A helical minibinder against the REDY-like protein HapK

The target is the REDY-like protein HapK from Pseudomonadota, possibly one domain of it, with the sequence: MRQKIIVLFNLKKNVTVEDYEKWARTVDMPTVRSLKSVNNFDILRCTGMLMSEDAPPYQYIEIIDVNDMEQFGADVSSPKIQEVAKQFGDIAEAPLFILTEILEN

The starting design is a minibinder of 84 residues: HNNSDALEEELRRLRREYDNLSIELFFMQFPFQDLEDKADENGASEEDKRALRRYMERVIRRVERARRRVKREIRRVIREIARQ

Predicted complex (target, then binder):
Amino acid sequence: MRQKIIVLFNLKKNVTVEDYEKWARTVDMPTVRSLKSVNNFDILRCTGMLMSEDAPPYQYIEIIDVNDMEQFGADVSSPKIQEVAKQFGDIAEAPLFILTEILEN
Amino acid sequence: HNNSDALEEELRRLRREYDNLSIELFFMQFPFQDLEDKADENGASEEDKRALRRYMERVIRRVERARRRVKREIRRVIREIARQ
Repeated sequence: MRQKIIVLFNLKKNVTVEDYEKWARTVDMPTVRSLKSVNNFDILRCTGMLMSEDAPPYQYIEIIDVNDMEQFGADVSSPKIQEVAKQFGDIAEAPLFILTEILEN
Repeated sequence: HNNSDALEEELRRLRREYDNLSIELFFMQFPFQDLEDKADENGASEEDKRALRRYMERVIRRVERARRRVKREIRRVIREIARQ
């Protein structure tokens, strides 16, 4: 079954935008995009709220486009993916993970 | 025929359950790390931090056991399908 995993997070206080985005571009994106179970992986930088000067509730949104959840469960068991996940845990403050399905007509 | 269709449907359900448990095992590290960070920020004693780690390990082991049970059920259903 094809699903999208939505990740919502802010950076931990000791993590700069520059350091996170460098790690994301050089480590996270290439690693996750290399998985056979992943069609696409986007990281979105939130730039503001529509019609408000309030800060967005989250600085970043990730969209993991998974084409095969069984294969994804196997893929994330590898030591390489586990290490990248650990690094993300040191970067993100209390991230939320939302499982979704594409609403079809 | 109906019996084979029912077994295939059960296999799909079990595989989805296995996948959900695998994903849970992978992603639970993040709320657990947040709990540890919060304990440190609040000045939790070493004893309290050890107790928190033991709790988290129990939760992980419970989910791992559930996943192993589901894997056994998958194998059983596959064998039953082969007998059809």

The site on HapK is largely helical, taking in Met69, Glu70, Phe72, Gly73, Val76, Ser77, Ile81, Gln82, Ala85, Lys86, Phe88, Gly89 and Asp90. Strands contribute Ile5 and Phe97, and loops add Lys12, Glu93, Ala94 and Pro95. All structures and binding outcomes described here are computed, not measured. The starting design cannot be placed on the target with confidence. Each trial mutates the best design so far and is compared with it.

Trial 1. The mutations R16Q, D19E, S22E and F26L fall along the binder's first helix. With the starting pose uncertain, the old residues have no assignable partners. Predicted binding is weaker, and the start is retained. The variant is no easier to place, so contacts cannot explain the result.

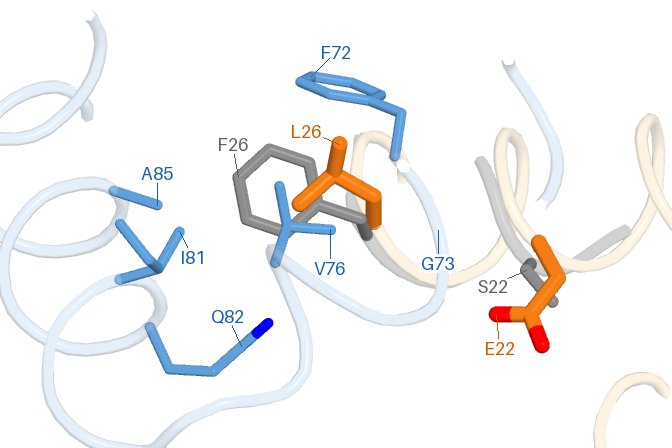
F26L and S22E near target Phe72, Gly73, Val76, Ile81, Gln82 and Ala85, with old side chains in gray, new ones in orange and target residues in blue. Only one of the repeated predictions is pictured each time, with dashes for its possible hydrogen bonds; the discussion ignores those that don't recur across predictions.

Trial 2. I23W puts a large aromatic ring on the first helix, and Q33N shortens an amide side chain farther along. Neither old residue yet has a reliable contact. The pair is computed to be unfavorable and is dropped. The pose remains unsettled, leaving no structural basis for blaming either mutation.

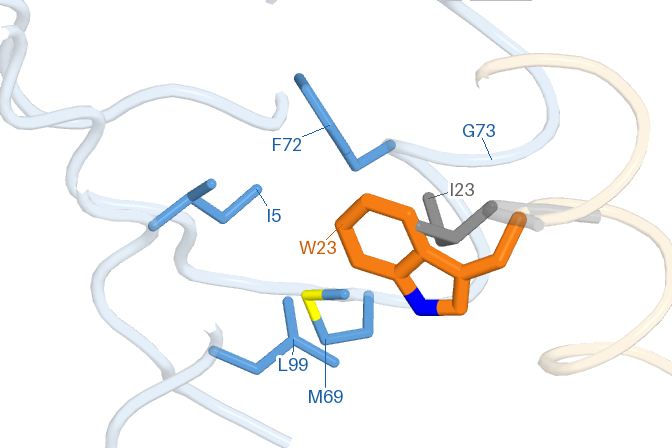
I23W with target Ile5, Met69, Phe72, Gly73 and Leu99.

Trial 3. S22T adds a methyl group on the first helix, while E73K reverses a charge on the second. Again the old residues have no known partners. The modelled interface improves, and both mutations are carried forward. The binder now takes a definite position with its first helix along the site. Its Thr22 grazes target Met69 and Gly73, while its Lys73 makes no lasting contact with HapK. The methyl may suit the shallow surface over glycine, and the lysine may act through overall charge, but their effects cannot be separated.

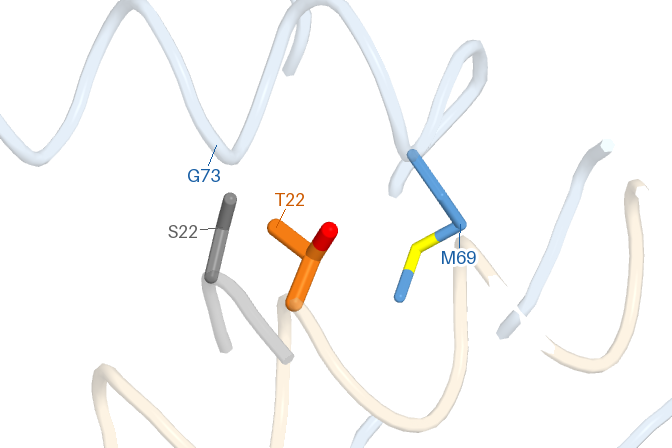
S22T beside target Met69 and Gly73.

Trial 4. D34T replaces a binder aspartate lying close to another negative charge, target Glu93. Predicted binding is essentially unchanged, and the mutation is not kept. Thr34 rests against target Ala94, but binder Gln33 loses its contact with Gly89 and its hydrogen bond to Asp90. Relief of the repulsion may be offset by these neighboring losses.

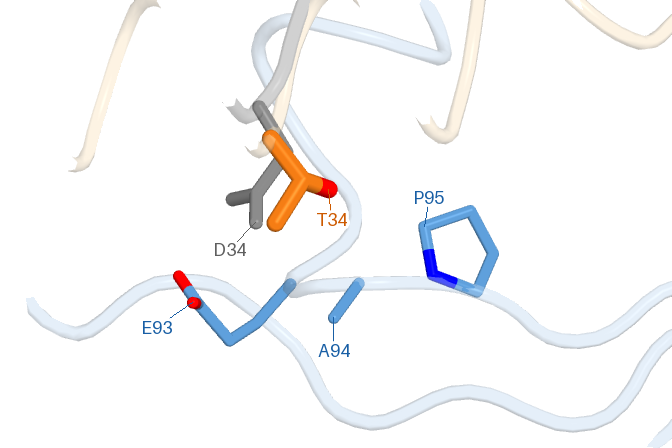
D34T with target Glu93, Ala94 and Pro95.

Trial 5. This trial combines R16F, F26V, F30I and D37Y. Binder Arg16 touches target Met1, Phe26 lies on Val76, Ile81 and Ala85, and Phe30 sits among Ala85, Phe88, Gly89, Pro95 and Phe97. Binder Asp37 forms a salt bridge with target Lys12. The modelled interface deteriorates, and the set is discarded. Val26 reaches only Val76, Ile30 loses Ala85, and Tyr37 finds no stable partner. Phe16 extends to target Gln3 and Glu101, and other contacts rearrange, including a new salt bridge from binder Arg12 to Glu101. These gains apparently fail to make up for thinner hydrophobic packing and the missing bridge to Lys12.

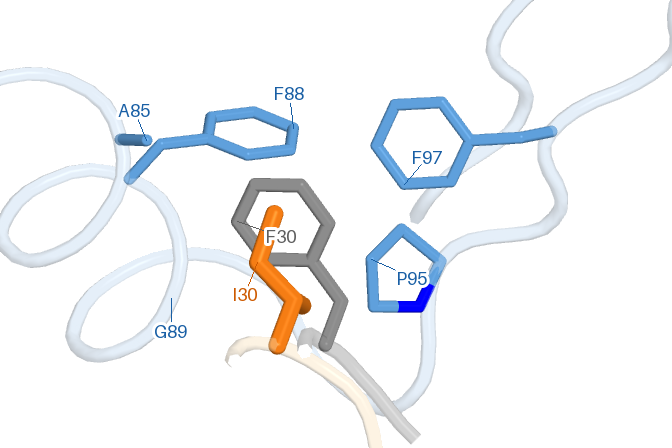
F30I among target Ala85, Phe88, Gly89, Pro95 and Phe97.

Trial 6. K38N removes a positive charge from a binder residue that only brushes target Glu93. The computed effect is neutral, so lysine stays. Asn38 holds no contact with the target, and binder Arg16 leaves Met1. Both lost contacts seem to contribute little in this design.

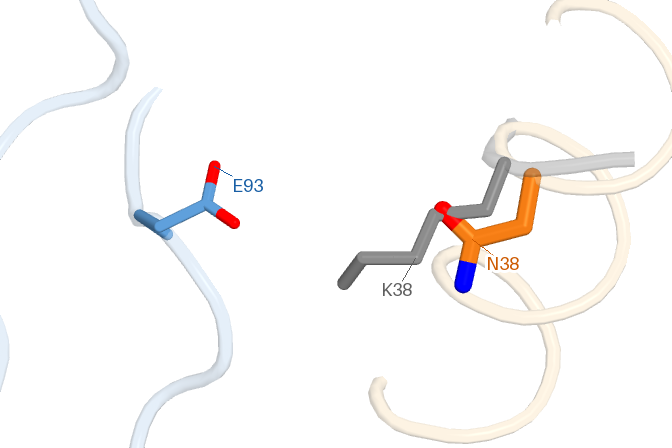
K38N near target Glu93.

Trial 7. I23V and F30L make two hydrophobic side chains smaller. Binder Ile23 lies against target Met69, Phe72 and Leu99, and Phe30 occupies the patch around Phe88, Pro95 and Phe97. Predicted binding is much weaker, and neither mutation is kept. The variant no longer settles into a reliable pose. Underfilling the nonpolar surface is a plausible cause, though the share of each mutation is unknown.

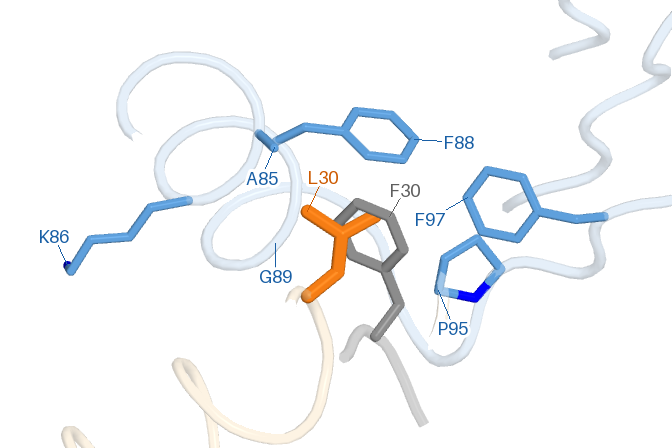
F30L with target Ala85, Lys86, Phe88, Gly89, Pro95 and Phe97.

Trial 8. Q29D introduces an acid where the binder's glutamine lightly touches target Gln82 and Ala85. The mutation is computed to be unfavorable and is set aside. Confidence in the pose is lost, which such light contacts hardly explain. Aspartate is a poor helix former and is costly to shield from water, and either property could matter beside the hydrophobic face.

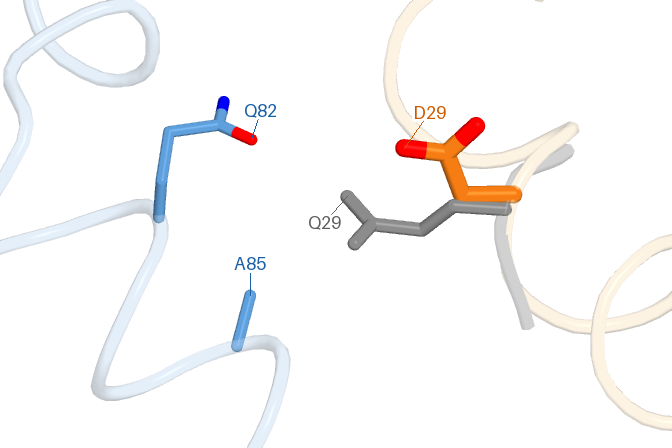
Q29D beside target Gln82 and Ala85.

Trial 9. D19N neutralizes a binder residue resting on target Met69, and F26L replaces the ring that covers Val76, Ile81 and Ala85. The modelled interface is about as good as before, and the best design so far stands. The pose shifts. Asn19 lies against target Glu70 and Gly73 and hydrogen-bonds to the Glu70 backbone, while Leu26 keeps Val76 and Ala85 and exchanges Ile81 for Gln82. Elsewhere, binder Ile23 trades Met69 for Gly73, Phe27 leaves Ile5, Arg16 leaves Met1, and Glu41 approaches the like charge of Glu93. Gains and losses appear to cancel, and leucine seems tolerable at position 26 in this combination.

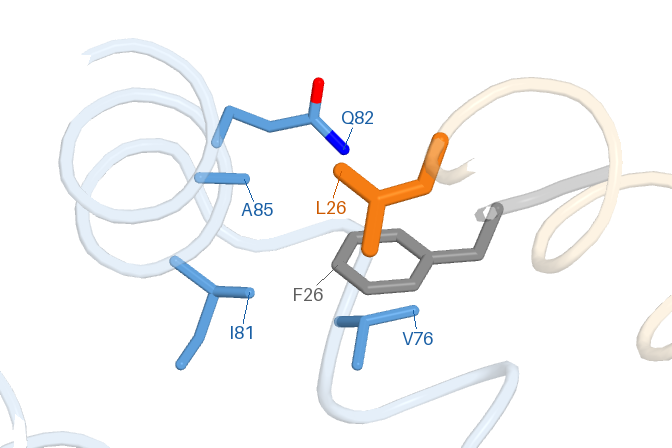
F26L with target Val76, Ile81, Gln82 and Ala85.

Trial 10. D19S, F26M, F30L and D37G are made together. They alter the binder's contact with target Met69, its rings over Val76 and Phe88, and its salt bridge to Lys12. Predicted binding weakens, so none is adopted. No dependable pose emerges. Loss of the rings, loss of the charge pair and a helix-loosening glycine could all contribute.

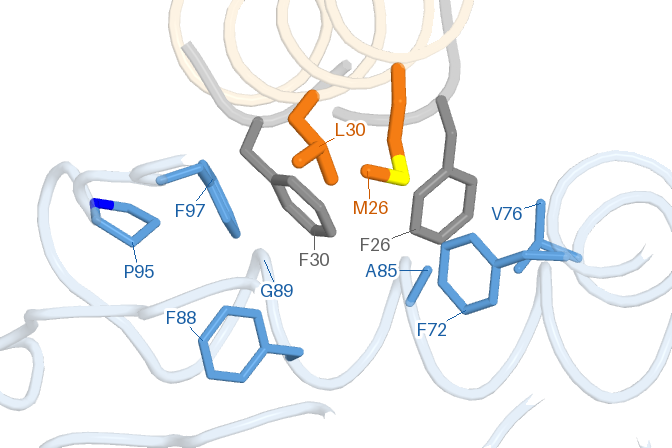
F30L and F26M, with the variant laid onto the earlier design's pose, near target Phe72, Val76, Ala85, Phe88, Gly89, Pro95 and Phe97.

Trial 11. F30M alone changes the binder residue lying among target Ala85, Phe88, Gly89, Pro95 and Phe97. The modelled interface deteriorates sharply, and phenylalanine is retained. The variant cannot be positioned with any certainty. Methionine is hydrophobic but narrow and flexible, so this patch probably needs a broad, rigid ring to meet its aromatic residues, proline and exposed glycine backbone. That reading also fits the poorer results of the variants carrying isoleucine or leucine here.

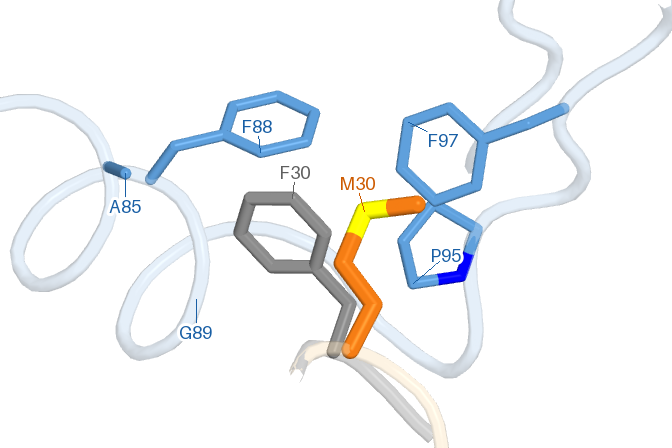
F30M, with the variant laid onto the earlier design's pose, among target Ala85, Phe88, Gly89, Pro95 and Phe97.

Trial 12. D19A reduces the binder aspartate that touches target Met69 to a methyl side chain. Predicted binding is much stronger, and this variant becomes the best design so far. Ala19 sits against target Glu70. Binder Ile23 gains Gly73 and Phe27 gains Phe72, while Arg16 gives up Met1. A small, helix-favoring residue probably lets the helix seat more snugly, and it removes a negative charge near Glu70. Charge may not be the whole explanation, since asparagine and serine brought no gain here, although both came with other mutations.

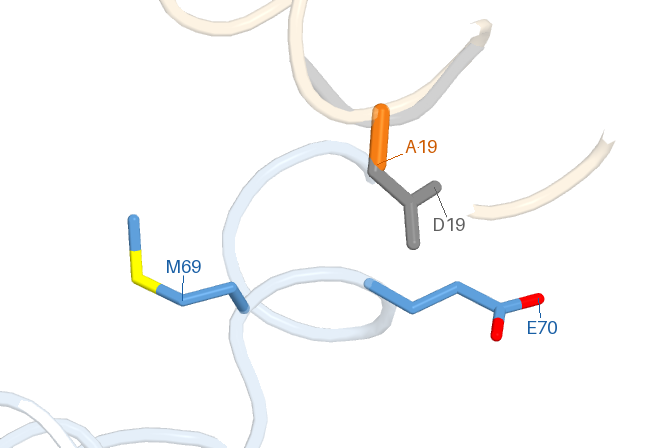
D19A beside target Met69 and Glu70, with the old binder laid onto the new pose.

Trial 13. I23Y enlarges the binder residue that contacts target Met69, Phe72 and Gly73, and D37E lengthens the acid paired with target Lys12. The combination is computed to be highly unfavorable and is rejected. Tyr23 keeps Met69 and Phe72, loses Gly73, reaches Ile5 and Leu99, and hydrogen-bonds to target Gln3. Glu37 preserves the salt bridge but comes near the negative charge of Asp90. Binder Arg16 picks up Met1 and a salt bridge to Glu101, while Ala19 moves from Glu70 to Met69. The bulky ring may push the helix out of its close fit despite the added contacts, though the trial does not isolate it.

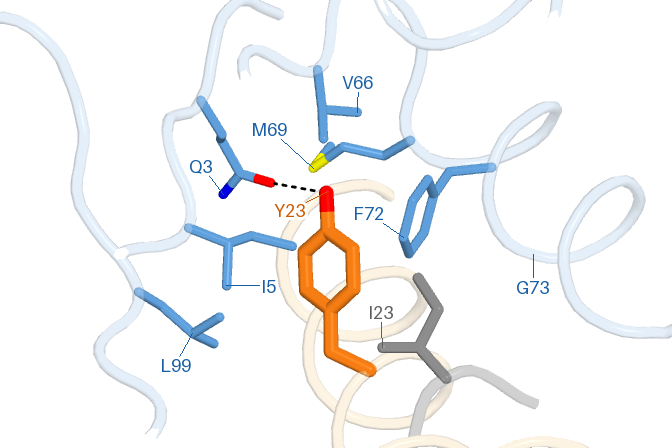
I23Y with target Gln3, Ile5, Val66, Met69, Phe72, Gly73 and Leu99.

Trial 14. The mutations are F27D and Q33Y. Binder Phe27 packs against target Ile5, Phe72 and Phe97, while Gln33 lies on Gly89 and hydrogen-bonds to its backbone and to Asp90. Predicted binding is far weaker, and both original residues stay. The model no longer supports a definite pose. A carboxylate is ill suited to the nonpolar patch under position 27, and tyrosine is unlikely to reproduce the glutamine's hydrogen bonds, so either could be responsible.

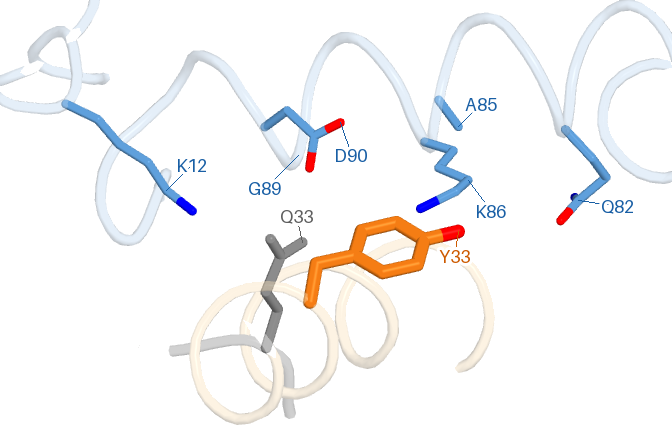
Q33Y near target Lys12, Gln82, Ala85, Lys86, Gly89 and Asp90.

Trial 15. D34T, D37E, N42A and E57Q are introduced together. Binder Asp34 now touches target Ala94 and hydrogen-bonds to its backbone, and Asp37 pairs with Lys12. Asn42 on the first helix and Glu57 on the second have no persistent target contacts. The modelled interface improves, and all four mutations are carried forward. Thr34 keeps the packing on Ala94 without the hydrogen bond, Glu37 keeps the salt bridge while lying near Glu93, and Ala42 and Gln57 remain free of contacts. These contacts do not explain the gain, which may reflect a steadier helix or less negative charge facing an acidic target. No one mutation can be credited, but the presence of D37E here points to the tyrosine as the likelier problem in trial 13.

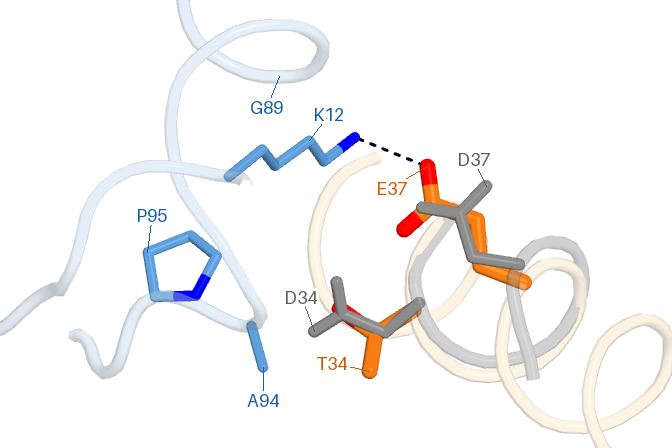
D34T and D37E with target Lys12, Gly89, Ala94 and Pro95.

Trial 16. R61D and R75E turn two arginines on the binder's second helix into acids. Neither arginine engages the target. Predicted binding stays about level, and the arginines remain. The new residues also make no contact, consistent with their distance from the site. The result cautions against explaining earlier gains by net charge alone.

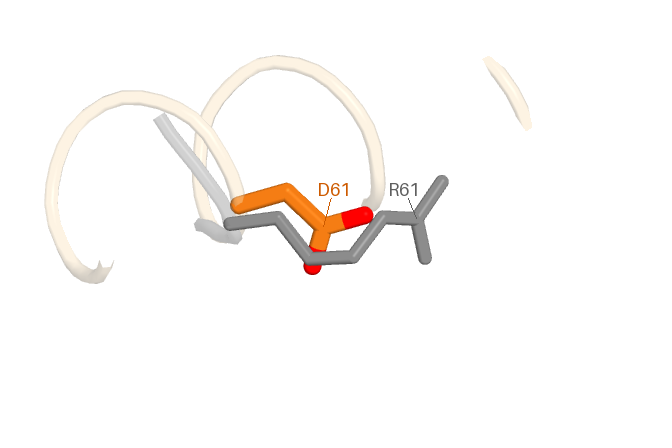
R61D, with no target residue close enough to be drawn.

Trial 17. D5E and R12K preserve the charges of two residues early in the binder's first helix, neither of which holds a target contact. The computed outcome is much the same, and the pair is not adopted. The binder's new Glu5 and Lys12 are likewise unengaged, so these conservative changes probably leave the interface undisturbed.

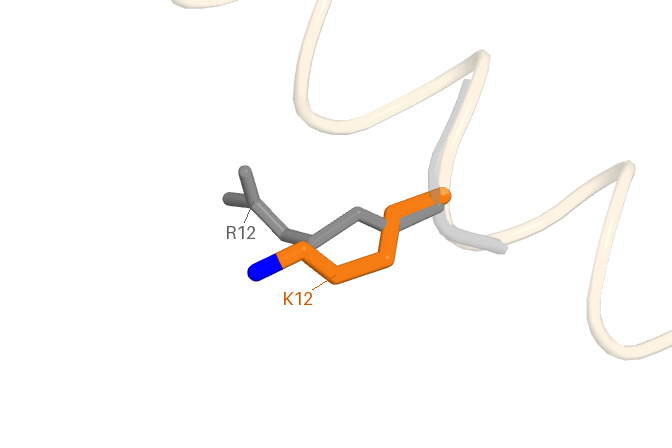
R12K, with no target residue near enough to appear.

Trial 18. This trial applies R15N, F26G, F27Y and Q33H. Binder Arg15 rests on target Glu70, Phe26 on Val76, Ile81 and Ala85, and Phe27 on Ile5, Phe72 and Phe97, while Gln33 bonds to Gly89 and Asp90. The modelled interface deteriorates greatly, and the set is discarded. The pose becomes uncertain. Glycine removes a whole hydrophobic side chain and tyrosine brings a hydroxyl to a nonpolar patch. Both are plausible causes, as are the altered polar residues on either side.

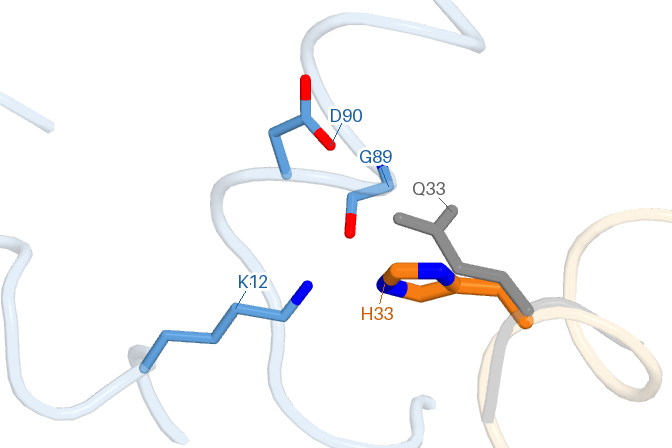
Q33H, with the variant laid onto the earlier design's pose, near target Lys12, Gly89 and Asp90.

The best design overall comes from trial 15 and carries D19A, S22T, D34T, D37E, N42A, E57Q and E73K. Its predicted binding is far stronger than that of the start, and its interface is modelled with confidence. Its sequence is: HNNSDALEEELRRLRREYANLTIELFFMQFPFQTLEEKADEAGASEEDKRALRRYMQRVIRRVERARRRVKRKIRRVIREIARQ

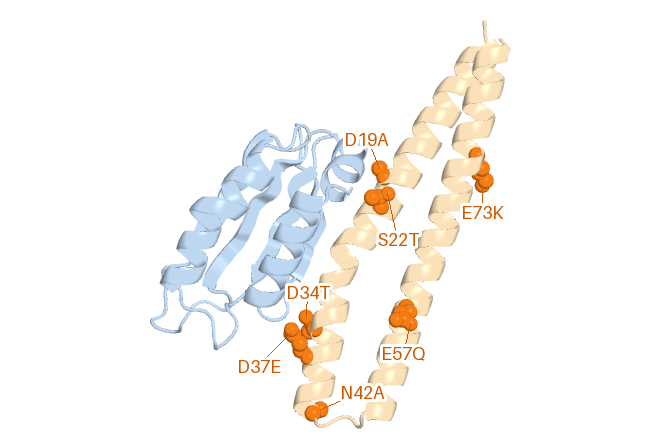
The whole final complex, with the target in pale blue, the binder in pale orange and the side chains that differ from the start as orange spheres.

Against HapK, the predictions favor a single helix presenting a hydrophobic stripe at binder positions 23, 26, 27 and 30. The clearest preference is for phenylalanine at 30, against target Phe88, Pro95 and Phe97. Evidence for the others comes from combined mutations. It favors phenylalanine at 27 over Ile5, Phe72 and Phe97, a sizeable nonpolar residue at 26 over Val76 and Ala85, and the intermediate bulk of isoleucine at 23 beside Met69 and Phe72. Where the helix passes target Glu70 and Gly73, small side chains are preferred, above all alanine at 19, with threonine at 22.

Polar contacts border this stripe. Binder Arg15 lies on target Glu70, Gln33 hydrogen-bonds to Gly89 and Asp90, and Thr34 rests on Ala94. An acid at 37 pairs with target Lys12, and Lys38 forms a salt bridge with Glu93, although binder Glu37 and Glu41 also remain near that acid. The predictions disfavor aspartate at 19 or 29, replacement of the ring at 30, and combinations that markedly shrink or charge the stripe or crowd position 23. The substitutions tried at 5, 12, 61 and 75, away from the interface, make little difference to predicted binding.